Researcher: The target is a polymerase nucleotidyl transferase domain-containing protein from Clostridia: MNVNEVIEKAAALCRKYSAKEIILFGSRAKGTETERSDIDIAVSGVQDFGQLEEEIDALPTLYTVDLVNIDTCGNQLLKEDIEKYGRKI

The starting antibody Fv, numbered sequentially along each chain, is: VH: QVQLQQSGPRLVRPSQTLSLTCAISGDSVSKRLVAWSWIRQSPSRGLEWLGRTIYLSRWTNEYAVSVKSRITVNPDTSRNQFTLQLNSVTPEDTALYYCARIRLVKPKEGGHYWGQGTLVTVSS VL: QSALTQPASVSGSPGQSITISCTGTSSDIGGFEEVTWYQQHPDKAPKVLLYYVSVRPSGVSSRFSGSKSGNTASLTISGLQAEDQADYHCSSDLGSTTYVFGGGTKLTVL

Modeller: Every structure and binding outcome here is a prediction from a modelled complex, not a measurement.

Researcher: Does VH R32M+L104D+K106G with VL E34V strengthen the binder's hold?

Modeller: No, predicted binding gets weaker. VH R32 and K106 form salt bridges with target D40 and E53, VH L104 grazes target N75 and L78, and VL E34 hydrogen-bonds to target G74's backbone. Losing positive charges beside acids may hurt, but the variant's pose is uncertain and no substitution is isolated.

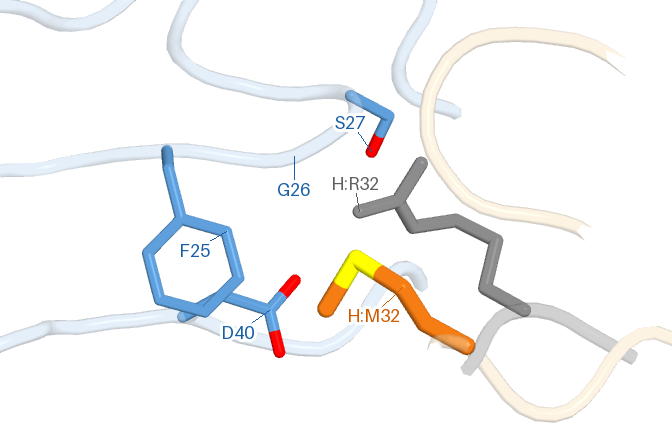
VH R32M, old side chain gray and new orange, with target G26 and D40 in blue. In every panel, a dashed line is a polar contact in that particular model; a bond that most other predictions lack is treated as absent in the text.

Researcher: I'm thinking about VH L33V. Worth it?

Modeller: Probably not; binding is predicted to fall. The leucine just reaches target F25, D40, D66 and L78. Valine cannot be placed reliably, but may be too short for this partly hydrophobic patch.

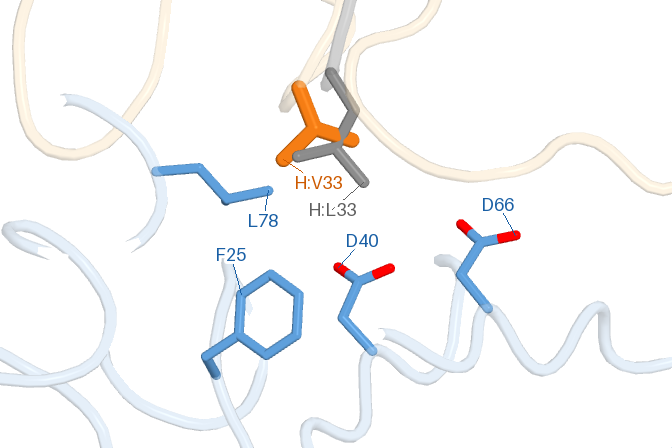
VH L33V with target F25, D40, D66 and L78.

Researcher: Claim: VL F32H and the running best bind about equally. True or false?

Modeller: True, as modelled. Phenylalanine rests against target C73 and G74. Histidine keeps only the latter contact, and VL E33 stops packing against target T72, so some of this packing seems dispensable.

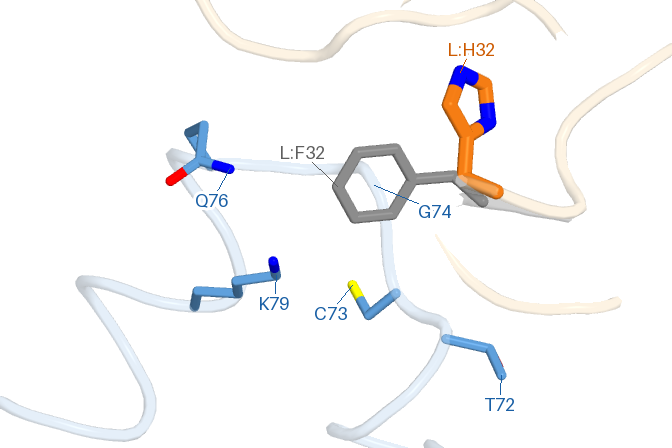
VL F32H with target T72, C73 and G74.

Researcher: How does VL E33T+G95Y look?

Modeller: Poor; predicted binding deteriorates sharply. VL E33 shares a backbone hydrogen bond with target T72, while VL G95 skims target G74 to Q76. Tyrosine might crowd that loop, though no dependable pose emerges and either substitution could be responsible.

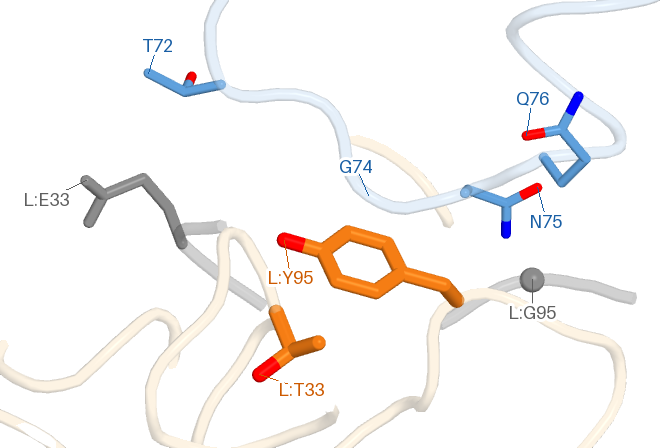
VL E33T+G95Y with target T72, G74, N75 and Q76.

Researcher: True or false: relative to the running best, VH S57I would favor binding.

Modeller: False; binding is expected to be unaffected. Serine hydrogen-bonds to target D81 and, through its backbone, target K30. Isoleucine instead lies against target D81 and Y85, perhaps offsetting those bonds and two packing losses elsewhere.

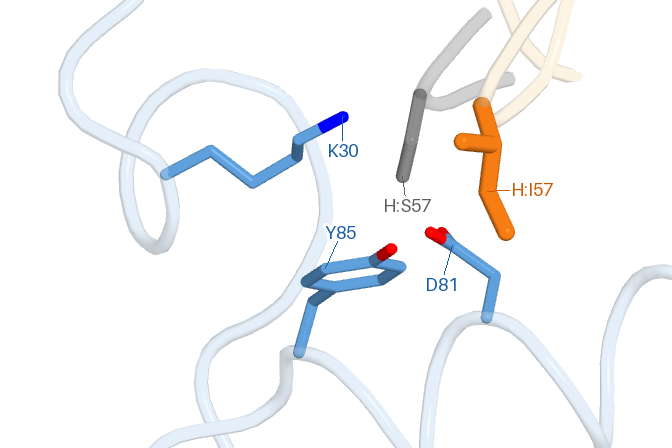
VH S57I with target K30, D81 and Y85.

Researcher: Is binding lower or higher after VH R32Y with VL F32L+E34W+D93L?

Modeller: Neither; the prediction is essentially the same. In a shifted pose, VH Y32 trades the salt bridge with target D40 for hydrogen bonds to target K30 and D81. The substituted VL residues release target C73 to N75, while VH L33 gains packing against target L78. Gains and losses may cancel.

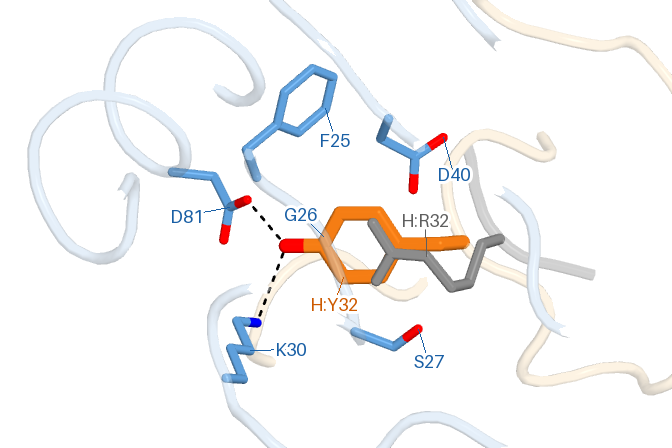
VH R32Y with target K30, D40 and D81.

Researcher: Does VH L33K+V105R strengthen binding?

Modeller: No, predicted binding gets much weaker, with no settled pose. VH L33 sits near target F25 and L78, and VH V105 against target V68. Long, charged side chains may suit these nonpolar neighbors badly, despite the acids nearby.

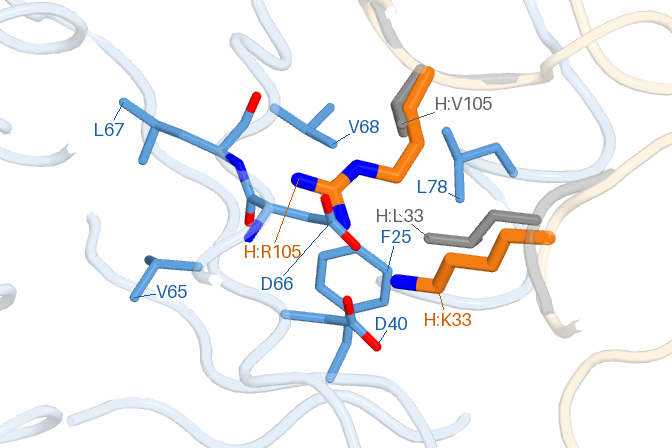
VH L33K+V105R laid onto the earlier pose, with target F25, V68 and L78.

Researcher: Is VH L104V with VL G31T+E33L+S96G worth it?

Modeller: Probably not; a large fall is predicted. Only VL E33 is firmly engaged beforehand, at target T72; the others brush the target's D71 to L78 stretch. With the new arrangement uncertain, the contacts don't explain so large a loss.

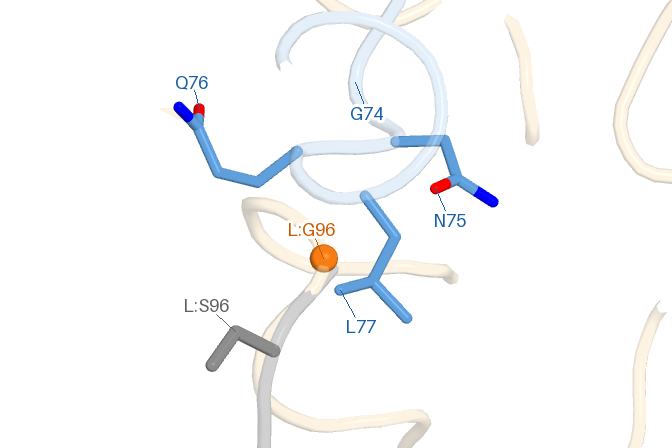
VL S96G with target N75, Q76 and L77.

Researcher: Claim: VH L33R with VL F32L binds about as well as the running best. True or false?

Modeller: False; it is predicted to bind far worse, and cannot be positioned confidently. VL F32L removes a ring from target C73 and G74, but appears in an earlier neutral combination. That casts suspicion, without proof, on arginine replacing leucine near target F25 and L78.

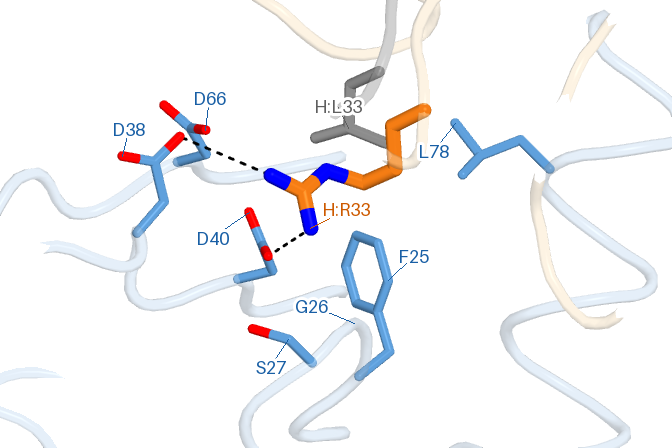
VH L33R with target F25, D40, D66 and L78.

Researcher: How does VH L104N look?

Modeller: Poor; modelled binding deteriorates greatly. This CDR-H3 leucine only grazes target N75 and L78, yet polar asparagine leaves no trustworthy pose. Leucine's hydrophobic bulk may support the loop's shape.

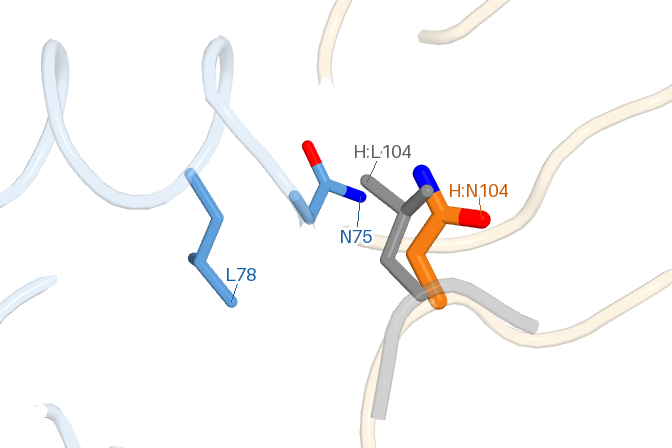
VH L104N with target N75 and L78.

Researcher: True or false: VL E33D would favor binding.

Modeller: True, by prediction, and it becomes the running best. The shorter acid in CDR-L1 still lies against target T72 but lacks the backbone hydrogen bond here, so the contacts don't explain the gain.

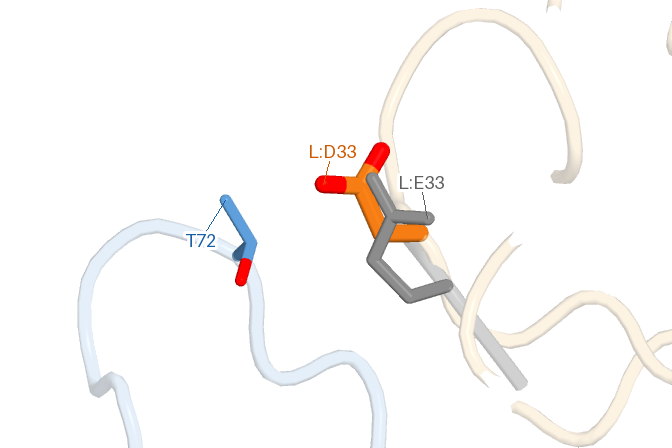
VL E33D with target T72.

Researcher: Is binding lower or higher after VH R32N+L33I+S57E with VL F32T?

Modeller: Much lower in the prediction, with the pose unresolved. In the running best, VH R32 bridges target D40 and D81, VH L33 meets target F25 and D66, VH S57 hydrogen-bonds to target D81, and VL F32 covers target C73 and G74. Removing a positive charge and adding a negative one near target D81 plausibly contributes.

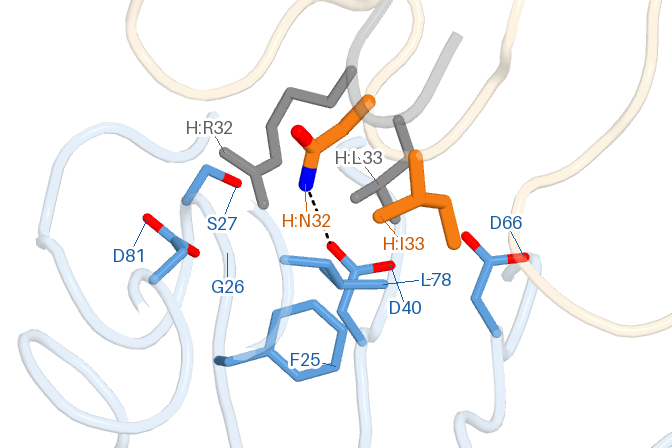
VH R32N+L33I with target F25, D40, D66 and D81.

Researcher: Does VH R103N+V105R strengthen the hold?

Modeller: No, computed binding gets far weaker. VH R103 forms a salt bridge with target D66, which VH V105 also touches. No reliable pose remains, suggesting that an arginine two positions along cannot stand in for this pair.

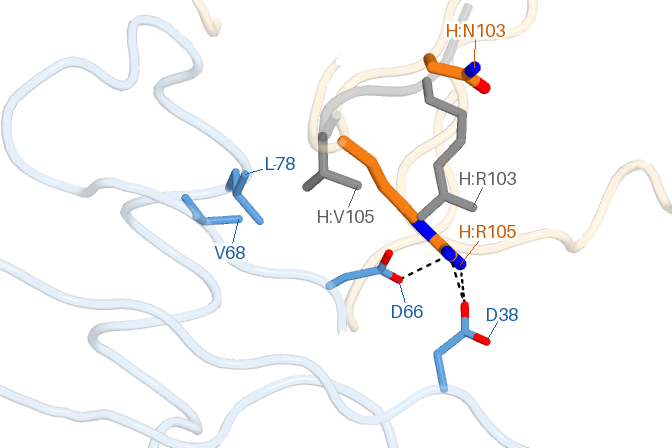
VH R103N+V105R with target D38, D66 and V68.

Researcher: What about VH T60G with VL T97G? Worth it?

Modeller: Probably, yes. A large gain is predicted, and both join the running best. VH G60 eases off target L77, and VL G97 now grazes target Q76. New hydrogen bonds link the VH S57 backbone to target D81 and the VL G95 backbone to target G74's. Removing side chains may let the loops settle closer, though neither substitution earns the credit alone.

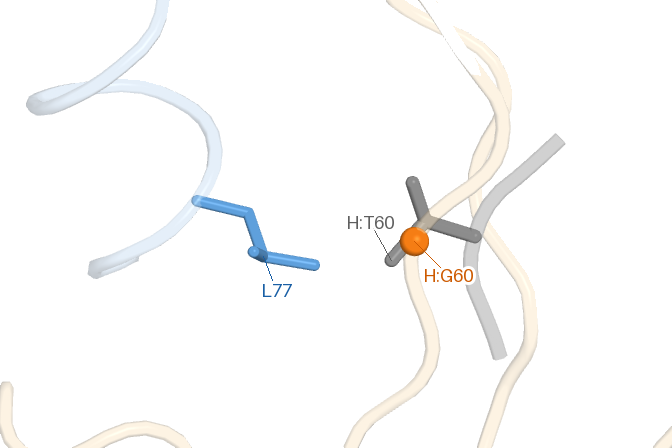
VH T60G with target L77.

Researcher: Claim: VH R103K with VL D93E roughly matches the running best. True or false?

Modeller: True, about equal in predicted binding. Lysine loses the salt bridge, only brushing target D66. Glutamate keeps target G74 but leaves N75, and VL G95's backbone bond disappears. The contacts don't explain why this costs so little.

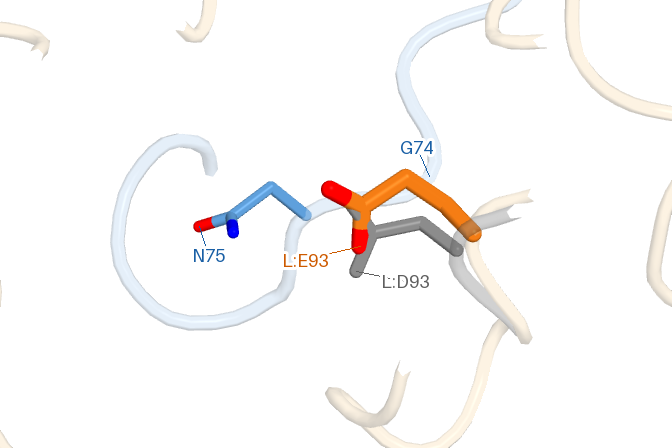
VL D93E with target G74 and N75.

Researcher: How does VH K31R+L104I+K106S with VL D93Y look?

Modeller: Poor; predicted binding drops steeply. The pose shifts, and the salt bridges from VH K31 and K106 to target D38 and D57 vanish. VH I104 still meets target N75, while VH S106 and VL Y93 hydrogen-bond to target E53 and G74. These, and a new bridge from VH R58 to target E80, apparently cannot compensate.

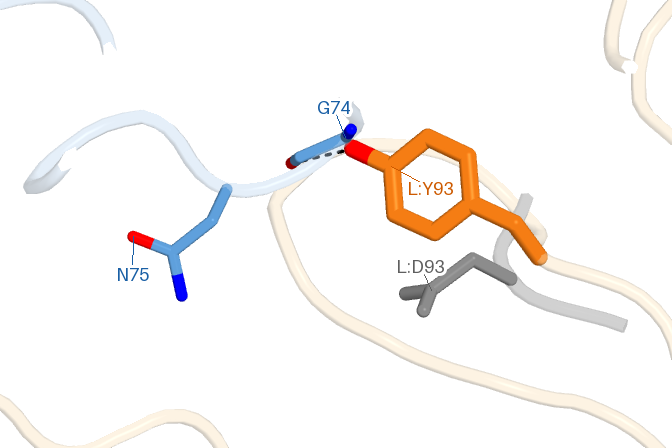
VL D93Y with target G74 and N75, the old binder laid onto the new pose.

Researcher: True or false: VH L33Y+L104Y with VL D33E+E34L would favor binding.

Modeller: False; it is predicted to disfavor binding strongly. The VH leucines fit against target D66, L78 and N75, where tyrosines may be too bulky. The VL substitutions undo an earlier gain and remove the acid bonding to target G74's backbone. Without a credible pose, the blame cannot be divided.

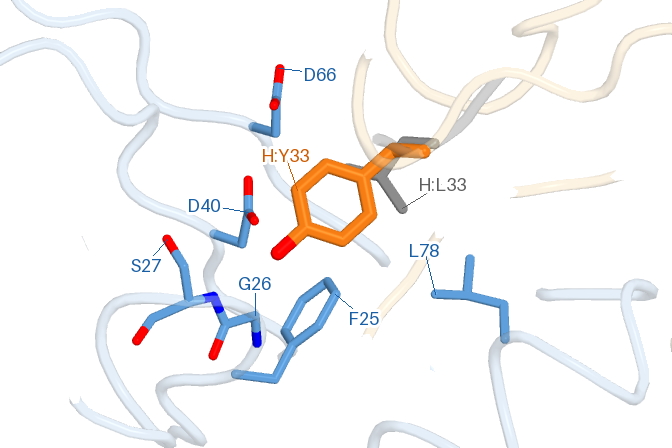
VH L33Y laid onto the earlier pose, with target F25, D66 and L78.

Researcher: Is binding lower or higher after VH Y55F with VL G31R+V53N+L94A?

Modeller: Higher, as predicted, so all four carry forward. VH 55 and VL 53 make no lasting target contact before or after, and VL 94 still skims target G74. VL 31, formerly brushing target D71 and T72, now puts a positive charge near target K79, normally a liability. VL D93 gains a hydrogen bond to target N75, so the benefit may be indirect.

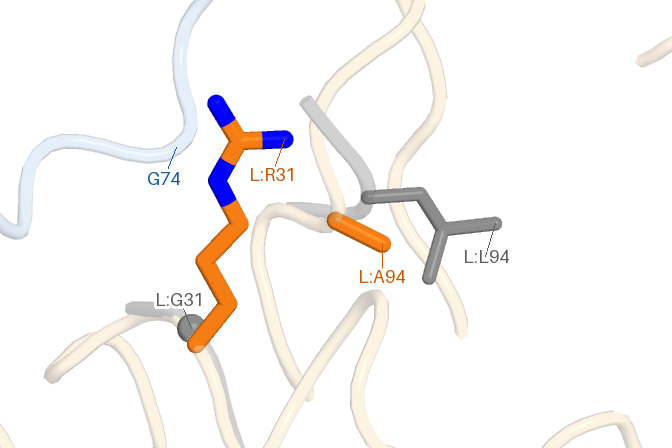
VL G31R+L94A with target G74.

Researcher: Which design is best overall?

Modeller: The one carrying VH Y55F+T60G and VL G31R+E33D+V53N+L94A+T97G. It has a confidently modelled interface and is predicted to bind far better than the start: VH: QVQLQQSGPRLVRPSQTLSLTCAISGDSVSKRLVAWSWIRQSPSRGLEWLGRTIFLSRWGNEYAVSVKSRITVNPDTSRNQFTLQLNSVTPEDTALYYCARIRLVKPKEGGHYWGQGTLVTVSS VL: QSALTQPASVSGSPGQSITISCTGTSSDIGRFDEVTWYQQHPDKAPKVLLYYNSVRPSGVSSRFSGSKSGNTASLTISGLQAEDQADYHCSSDAGSGTYVFGGGTKLTVL

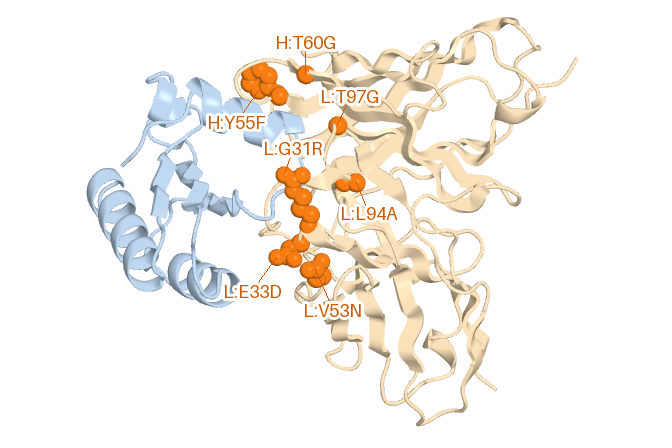
The final complex, target pale blue and binder pale orange, with side chains differing from the start as orange spheres.

Researcher: What does this target want from a binder?

Modeller: The predictions favor positive side chains facing its acids: VH R32 at target D40 and D81, VH R103 at target D66, and VH K106 and K108 at target D57. Tyrosine at VH 32 and lysine at VH 103 are tolerated in combinations. Leucines suit VH 33, 56 and 104, around target F25, N75, L77 and L78, while VH 57 accepts serine or isoleucine.

Along target T72 to Q76, they favor hydrogen bonds from VL D33, E34, D93, G95 and G97, many through the backbone, with glycines at VH 60 and VL 97 helping as a pair. They disfavor valine at VH 33 and asparagine at VH 104, as well as combinations that put charge or aromatic bulk at those positions, place arginine at VH 105, or strip several salt bridges.